Target, an SOS-response transcriptional repressor (possibly a single domain of it): MVYIRTRRRWRKVSVSKKVKALLLEREKKQSDLMEVLGMSSKQSLSNKFSNERWSAEDLVKIAEYCGCKLAFILPNGERITISNADLTDEAET

Starting antibody Fv: VH: EVQLVQSGAEVKKPGESLKISCKGSGYNFTDSEIGWVRQMPGKGLEWMGIIDTLSLYTRYSPSFQGQVTISADKSISTAYLQWSSLKASDTAMYYCARDNDRTLGFGFDIWGQGTMVTVSS VL: DIQMTQSPSTLSASVGDRVTITCRASQSIRNYLAWYQQRPGKAPKLLIYKASNLASGVPSRFSGSGSGTEFTLTISSLQPDDFATYYCQHFDLFSLLSTFGQGTKVEIK

Backbone model:
């Protein structure tokens, strides 16, 4: 039985679409994201794309893998970057 | 050897449904996309749409949106193009093609042999 | 939507000629352009990707150049097997859609 869900259609606006565009621009393989994100299977990666399940950590790792930075761009053009260090700082008291 | 093998030629009547197939072999099917290209008799190539074989998301040319359905079955490395109700104007050669391993991203490097679809009364 | 226009529509040439085919985009497409050859009765074959990269197994007499809005495919010395129809294809990175040019038929003179 073929199961077809509306979330499998390419959305007009989609974080997954932006991730794919970045990978293509930076000439990186989509399958390499398994290792970059620590995923155990292609099905798990497929689920992130189809369900739009992107965490901030995922996006930072993808950006860095692509030689890019994840950032907020302020109205004046200044940037607030988010890096892996921002995501793993658990030791400070 | 990397190849795409399409289903055989079809002769149909207007109003009939049709689903043609494109089977990939010799590579990891979910590492690339499968596009569909129409060529009407004596005419040029028309990009119809493409399916991401990993996510199964599809993208259609505006000219073909709502006219056909592109799908895939990852378990048998096969992409499909289907019509719910054929028209005589659907008479054409239909190619499937692999968007060259996502690292290149910008060209169909492997093409199927084509499926001729003839729709006539 | 980005329009792709090839010129000329038909070109007559002799074996040994240098042949140049042009593809023009209505907007900048950077270098996201491919070239294909289609011999009569055959599936298309990729020649050039990303405007200037020669695809695997393609003879070195084929070359691509250009960026932005104007692109050329050049055959430095036309061979008998090169009488075919040639198509450019653009790929829009942001919409993830694609369009072919209308084709250029290279015929024997």
């Amino acid at each position: 039985m073929v199961y077809i869900r509306t979330r499998r259609r390419w959305r007009k606006v989609s974080v997954s679409k932006k991730v794919k565009a970045l990978l293509l621009e930076r000439e990186k393989k989509q399958s390499d994201l398994m290792e970059v994100l620590g995923m155990s299977s292609k099905q798990s990666l497929s689920n992130k794309f189809s369900n739009e399940r992107w965490s901030a950590e995922d996006l930072v790792k993808i950006a860095e893998y692509c030689g890019c930075k994840l950032a907020f761009i302020l109205p004046n053009g200044e940037r607030i970057t988010i890096s892996n260090a921002d995501l793993t700082d658990e030791a400070e008291t | 050897e990397v190849q795409l093998v399409q289903s055989g030629a079809e002769v149909k009547k207007p109003g009939e449904s049709l689903k043609i197939s494109c089977k990939g072999s010799g590579y990891n099917f979910t590492d690339s996309e499968i596009g569909w290209v129409r060529q009407m008799p004596g005419k040029g190539l028309e990009w119809m749409g493409i399916i991401d074989t990993l996510s199964l998301y599809t993208r259609y040319s505006p000219s073909f949106q709502g006219q056909v359905t592109i799908s895939a079955d990852k378990s048998i490395s096969t992409a499909y193009l289907q019509w719910s109700s054929l028209k005589a104007s659907d008479t054409a050669m239909y190619y499937c093609a692999r968007d060259n391993d996502r690292t290149l991203g910008f060209g169909f490097d492997i093409w199927g042999q084509g499926t001729m679809v003839t729709v006539s009364s | 939507d980005i329009q792709m226009t090839q010129s000329p529509s038909t070109l007559s040439a002799s074996v040994g000629d240098r042949v140049t085919i042009t593809c023009r985009a209505s907007q900048s497409i950077r270098n996201y352009l491919a070239w294909y050859q289609q011999r009569p009765g055959k599936a298309p074959k990729l020649l050039i990707y990303k405007a200037s990269n020669l695809a695997s197994g393609v003879p070195s007499r084929f070359s691509g150049s250009g960026s932005g809005t104007e692109f050329t495919l050049t055959i430095s010395s036309l061979q008998p097997d090169d009488f075919a129809t040639y198509y450019c294809q653009h790929f829009d990175l942001f919409s993830l859609l694609s369009t072919f040019g209308q084709g250029t038929k290279v015929e024997i003179k």

The site is largely helical. It includes the stretch from S16 to E25, the loop E27, K28 and K29, then Q30 and S31, and a helix running through K42, L45, S46 and F49. Target residues carry no prefix, while H: and L: mark the antibody's heavy and light chains, each numbered sequentially. All structures and binding effects here are computed estimates, which only experiments could confirm.

At the start, H:E33 and H:D52 form salt bridges with K20, and H:D31 forms one with K42. H:L54 lies against the helix bearing S46, while CDR-H3 and CDR-L3 cover L24.

## Step 1: H:59, H:106 and L:93

The substitutions are H:R59->L, H:F106->Y and L:L93->W. The arginine sits near the like-charged K20, the phenylalanine rests on L24, and the leucine touches A21, L24 and E25. Predicted binding is reduced. The variant has no reliable pose, so its contacts cannot be read. Larger side chains may crowd L24, but no substitution is tested separately.

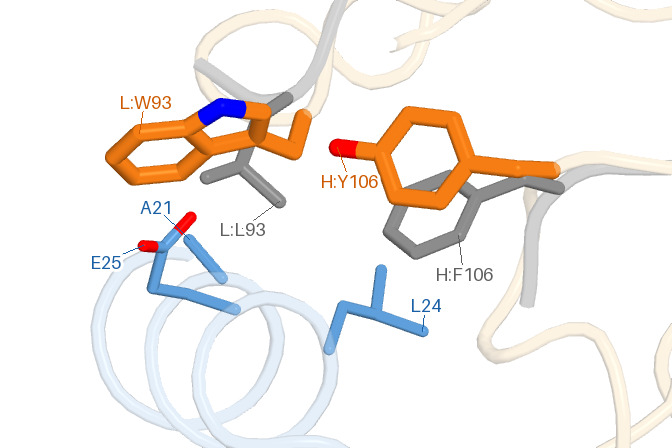
L:L93->W and H:F106->Y near A21, L24 and E25, with the variant laid onto the earlier pose, old side chains in gray, new ones in orange and target residues in blue. In every panel, a dashed line is a polar contact in that particular model; the description keeps to bonds found in a majority of the models.

## Step 2: H:101

H:D101->L replaces a CDR-H3 aspartate that only grazes K29. The result is a poorer predicted binder, with no dependable pose. Losing a negative charge near lysines could matter in this background, though so faint a contact explains little.

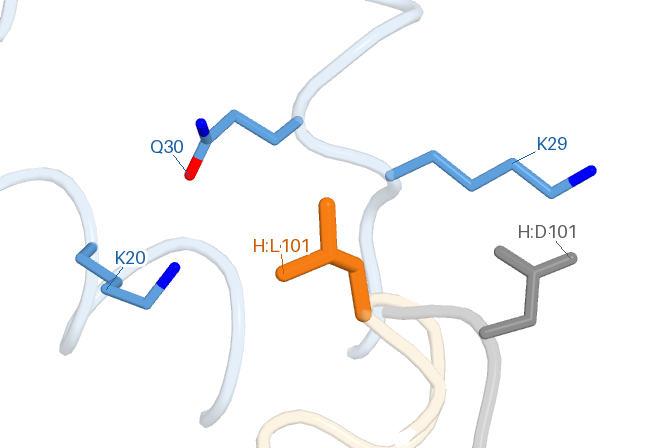
H:D101->L near K20, K29 and Q30, with the variant laid onto the earlier pose.

## Step 3: H:101

H:D101->E lengthens the same aspartate at the edge of K29 while keeping its charge. Computed binding goes down, and the pose is again uncertain. Charge alone therefore seems unable to account for this position's behavior.

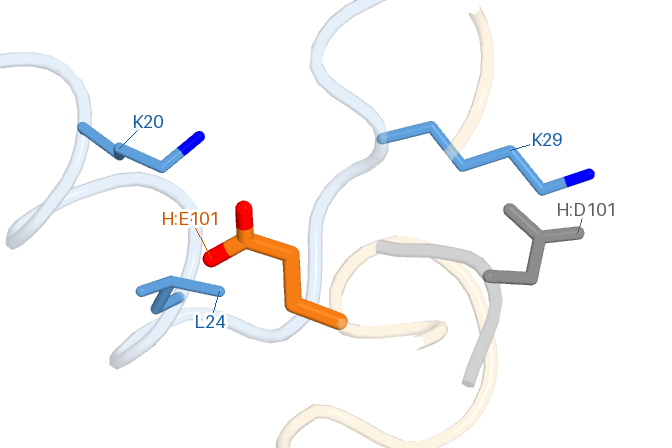
H:D101->E near K20, L24 and K29, with the variant laid onto the earlier pose.

## Step 4: H:57, H:102 and L:93

This step combines H:Y57->L, H:R102->E and L:L93->V. The tyrosine brushes R8, the arginine has no stable contact, and the leucine lies on A21, L24 and E25. Predicted binding is improved, and the variant becomes the current lead with all three substitutions.

H:L57 lightly touches R8, F49 and S50, and L:V93 keeps A21 and L24. H:E102 makes no lasting contact, while H:L54 loses Q30. These contacts do not explain the gain, although reversing a positive charge may suit such a lysine-rich site.

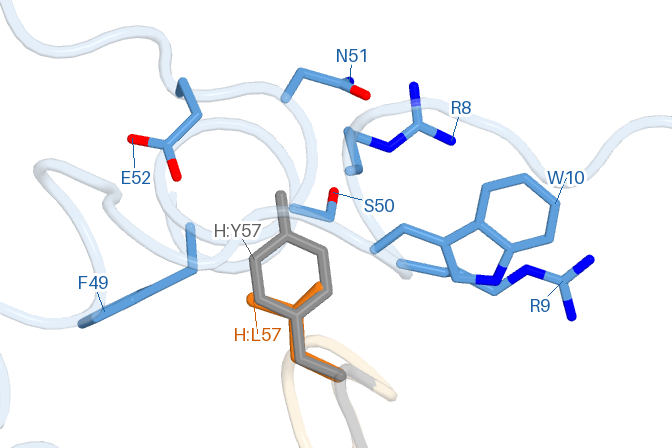
H:Y57->L with target residues including R8, F49 and S50.

## Step 5: H:28, H:105 and L:30

H:N28->D changes a residue hydrogen-bonded to K42, H:G105->I a glycine that grazes L24, and L:R30->Q an arginine paired with E25. The modelled interaction gets much stronger, and all three pass into the current lead.

H:D28 now forms a salt bridge with K42, whereas H:I105 and L:Q30 have no steady partners. H:L54 regains Q30, H:L57 settles on S16, and the H:T58 backbone hydrogen-bonds to K17. H:D101 leaves K29, and L:Y32 loses its hydrogen bond to E25. A second carboxylate at K42 is a plausible benefit, but the changes across the interface prevent crediting it alone.

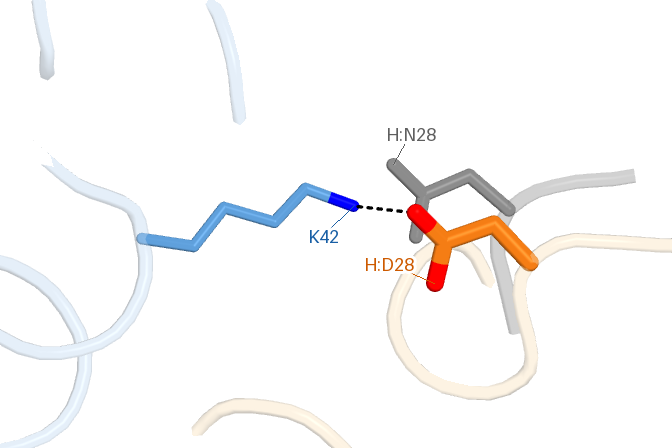
H:N28->D beside K42.

## Step 6: H:54, H:106 and L:94

Next come H:L54->T, H:F106->R and L:F94->N. The leucine packs against Q30, K42, L45 and S46, and the phenylalanines touch L24 and E27 (H:F106) and E25 (L:F94). Predicted binding is sharply reduced.

H:T54 keeps its contacts with S46 and hydrogen-bonds to Q30, but no longer reaches K42 or L45. H:R106 retains only L24, and L:N94 disengages. The S16 and K17 contacts gained in step 5 also disappear. The new polar groups probably cannot make up for the lost nonpolar packing.

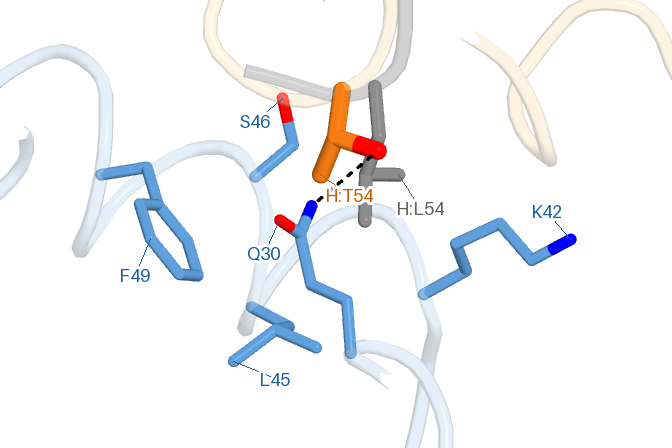
H:L54->T with Q30, K42, L45, S46 and F49.

## Step 7: H:104

H:L104->T alters a CDR-H3 leucine lying against E27 and K28. This single substitution is computed to be strongly unfavorable. Threonine still touches E27 but loses K28. Charged residues have nonpolar stems, and leucine appears to have the reach and shape to cover this pair.

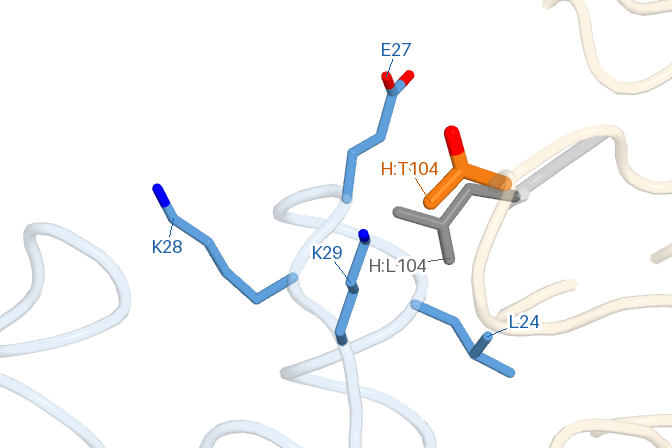
H:L104->T with L24, E27, K28 and K29.

## Step 8: H:28, H:52 and H:104

H:D28->Y removes the aspartate paired with K42, and H:D52->G removes one that pairs with K20 and hydrogen-bonds to Q30. H:L104->N replaces the leucine on E27 and K28. Computed binding falls steeply, and no trustworthy pose emerges. Giving up salt bridges along with the loop packing is a likely cause, though their shares are unknown.

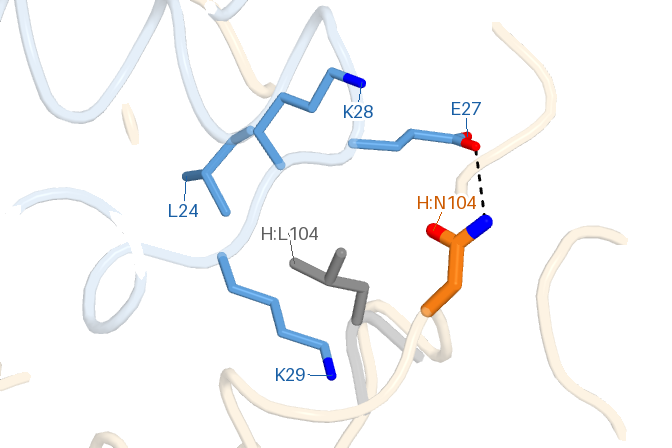
H:L104->N with L24, E27, K28 and K29.

## Step 9: H:101, H:102 and L:93

The substitutions are H:D101->T, H:E102->D and L:V93->I. In the current lead, H:D101 forms a salt bridge with K20, H:E102 pairs with K29 and hydrogen-bonds to S31, and L:V93 touches L24 and E25. The variant is a much poorer predicted binder.

H:T101 has no stable contact. H:D102 keeps S31 and still leans on K29, but without the salt bridge, and L:I93 holds only E25. CDR-H2 also loses contacts with S16 and K17. The cost may be the sum of these losses.

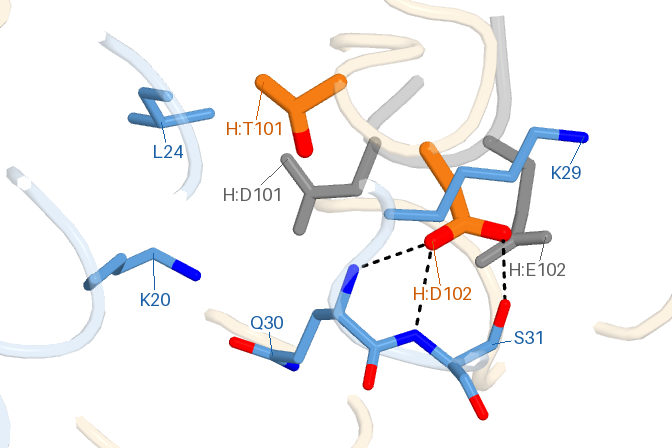
H:E102->D and H:D101->T with K20, L24, K29, Q30 and S31.

## Step 10: L:91

L:F91->Y adds a hydroxyl to a ring that rests on L24. Predicted binding is essentially unchanged, and the current lead keeps phenylalanine. Tyrosine makes the same contact, which suggests that the ring does the work and the hydroxyl is merely tolerated.

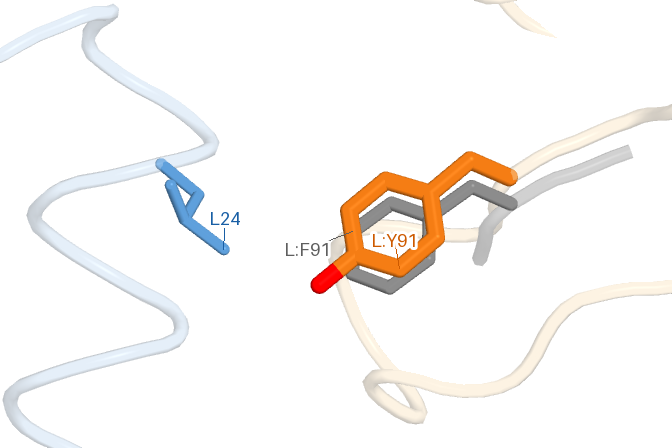
L:F91->Y beside L24.

## Step 11: H:102

H:E102->D, now on its own, shortens the glutamate that engages K29 and S31. The modelled interaction gets weaker. Aspartate only skims both residues, and packing against S16, K20 and K28 loosens elsewhere. As in step 9, the K29 salt bridge is lost although the charge is kept, so glutamate's extra methylene probably supplies the necessary reach.

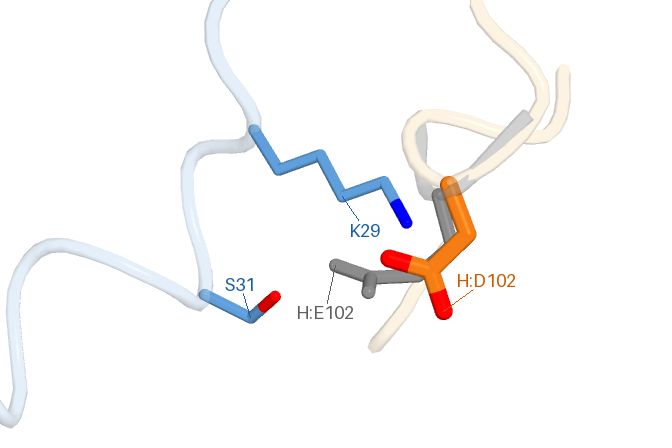
H:E102->D with K29 and S31.

## Step 12: H:104, L:32 and L:94

H:L104->G strips the side chain lying on E27 and K28. L:Y32->F changes a tyrosine that packs against E27 and hydrogen-bonds to it, and L:F94->T replaces a ring on E25. Predicted binding drops greatly.

H:G104 and L:T94 make no lasting contacts, and L:F32, lacking the hydroxyl, only brushes L24, E25 and E27. CDR-H2 loosens as well. Step 7 suggests that losing the leucine could account for much of this.

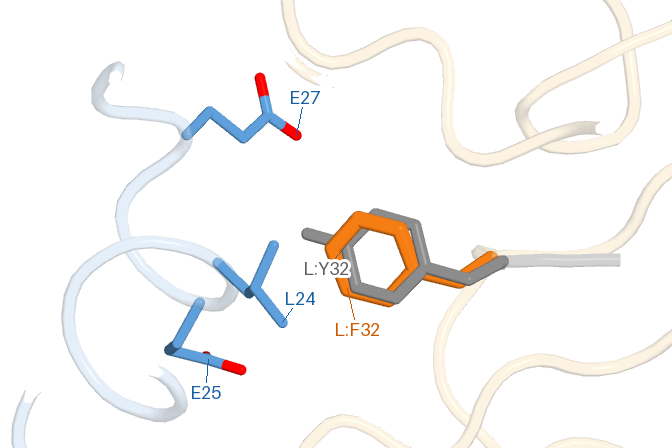
L:Y32->F with L24, E25 and E27.

## Step 13: H:53, H:101 and L:91

This step joins H:T53->L, H:D101->T and L:F91->Y. The threonine has no regular partner, the aspartate pairs with K20, and the phenylalanine lies on L24. Computed binding stays about level, and the current lead is retained.

H:L53 remains out of contact, H:T101 grazes K29, and L:Y91 stays on L24. H:L57 gains K17, while H:L54 loses its packing on S46. The salt bridge from H:101 appears dispensable here, perhaps because other carboxylates already serve K20.

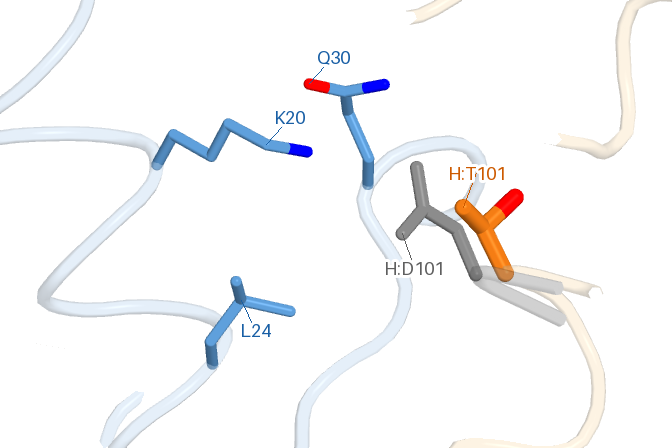
H:D101->T with K20, L24 and Q30.

## Step 14: H:52, H:54 and H:104

H:D52->E lengthens the aspartate at K20 and Q30. H:L54->Q replaces the leucine against Q30, K42, L45 and S46, and H:L104->Y the one on E27 and K28. The combination is computed to be highly unfavorable and gives no reliable pose. Longer, more polar side chains may fit these closely packed positions badly, but the effects cannot be separated.

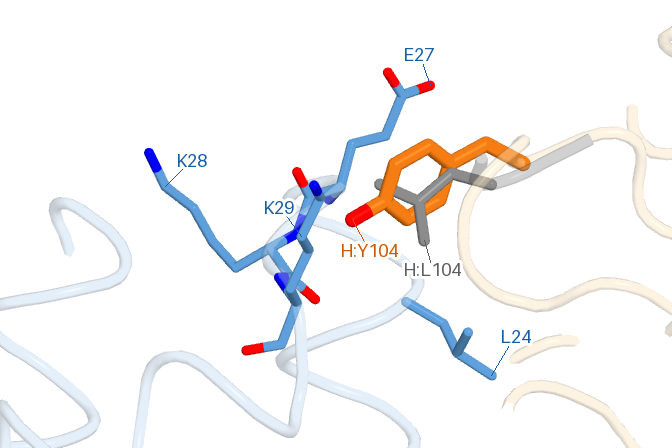
H:L104->Y with L24, E27, K28 and K29.

## Step 15: H:52, H:57 and L:96

The substitutions are H:D52->S, H:L57->M and L:L96->G. The aspartate engages K20 and Q30, H:L57 touches S16, and L:L96 spans K17, K20 and A21. Predicted binding is reduced.

H:S52 only grazes Q30, and L:G96 loses its hold on the helix. H:M57 reaches both S16 and K17, while H:R59 shifts from K20 to K17. The added packing probably fails to offset the lost salt bridge and leucine contacts.

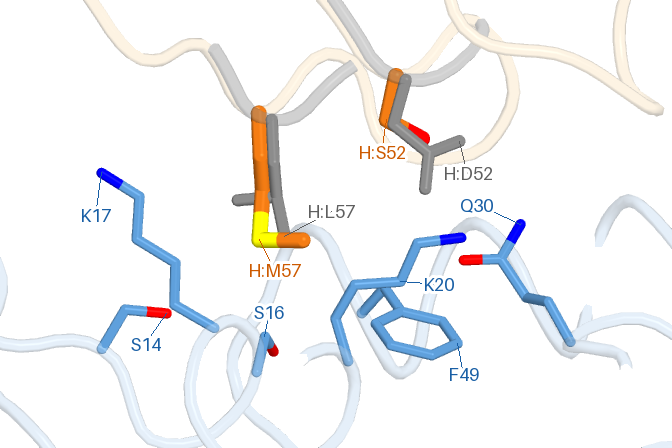
H:L57->M and H:D52->S with S14, S16, K17, K20, Q30 and F49.

## Step 16: H:101

H:D101->L repeats the substitution of step 2, in a background where the aspartate pairs with K20. Computed binding goes up, and the variant becomes the current lead.

Leucine lightly touches K20, L24, K29 and Q30, contacts too faint to explain the gain fully. It may fill a partly nonpolar space, while the acids added at H:28 and H:102 since step 2 may make its lost charge affordable. The same substitution can thus have opposite predicted effects in different backgrounds.

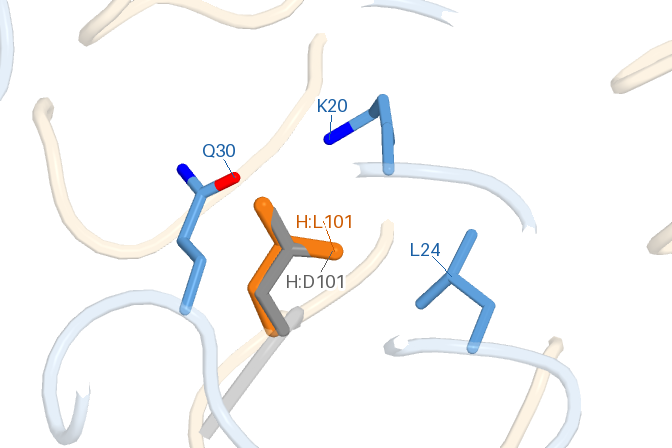
H:D101->L with K20, L24 and Q30.

## Step 17: H:106, L:94 and L:96

H:F106->P replaces the ring on L24 and E27, L:F94->Y modifies the ring on E25, and L:L96->V shortens the leucine on K17, K20 and A21. The modelled interaction gets much weaker.

All three new residues make only glancing contacts. H:E102 loses its salt bridge with K29, and CDR-H2 slips from S16 and K17, though H:L57 gains F49 and L:Y32 hydrogen-bonds to E25. Smaller side chains probably leave the helix poorly covered, and proline may also distort CDR-H3.

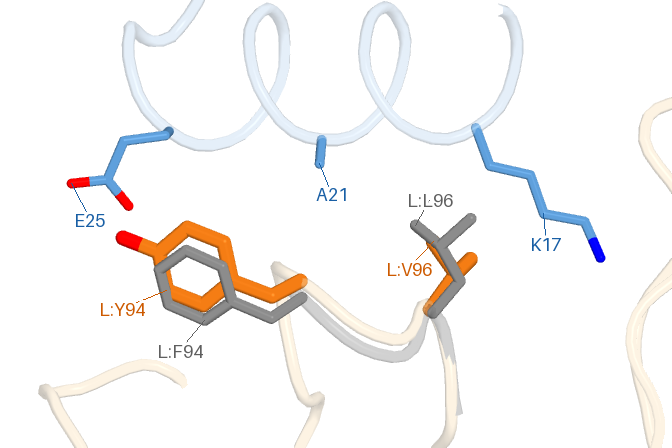
L:L96->V and L:F94->Y with K17, A21 and E25, with the old binder laid onto the new pose.

## The resulting design

The best design is the lead from step 16: VH: EVQLVQSGAEVKKPGESLKISCKGSGYDFTDSEIGWVRQMPGKGLEWMGIIDTLSLLTRYSPSFQGQVTISADKSISTAYLQWSSLKASDTAMYYCARDNLETLIFGFDIWGQGTMVTVSS VL: DIQMTQSPSTLSASVGDRVTITCRASQSIQNYLAWYQQRPGKAPKLLIYKASNLASGVPSRFSGSGSGTEFTLTISSLQPDDFATYYCQHFDVFSLLSTFGQGTKVEIK

It carries H:N28->D, H:Y57->L, H:D101->L, H:R102->E, H:G105->I, L:R30->Q and L:L93->V. It is a far better predicted binder than the starting antibody, and its interface is modelled with confidence.

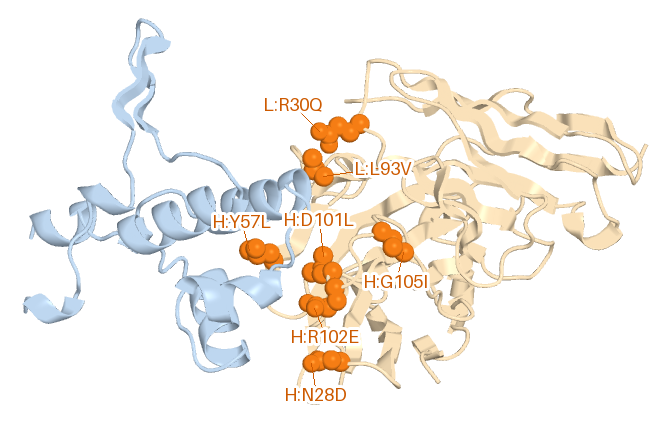
The whole final complex, with the target in pale blue, the binder in pale orange and side chains that differ from the start as orange spheres.

## What this target wants

The predictions favor carboxylates placed within reach of the target's lysines: H:D28 and H:D31 at K42, H:E33 and H:D52 at K20, and glutamate rather than aspartate at H:102 for K29. The acidic E27 is met by L:K50 and the hydroxyl of L:Y32.

They also favor nonpolar packing around these charges. Single substitutions support leucine at H:104, against the E27 to K29 loop, and at H:101, though only in the later background. Either phenylalanine or tyrosine serves at L:91. Evidence from combined substitutions supports H:L54 against L45 and S46, H:F106 and L:V93 on L24, L:F94 on E25, and L:L96 across K17, K20 and A21.

The changes to avoid, by these predictions, are shortening H:E102, removing the acid at H:52, and exchanging the well-seated leucines and phenylalanines for small or strongly polar residues.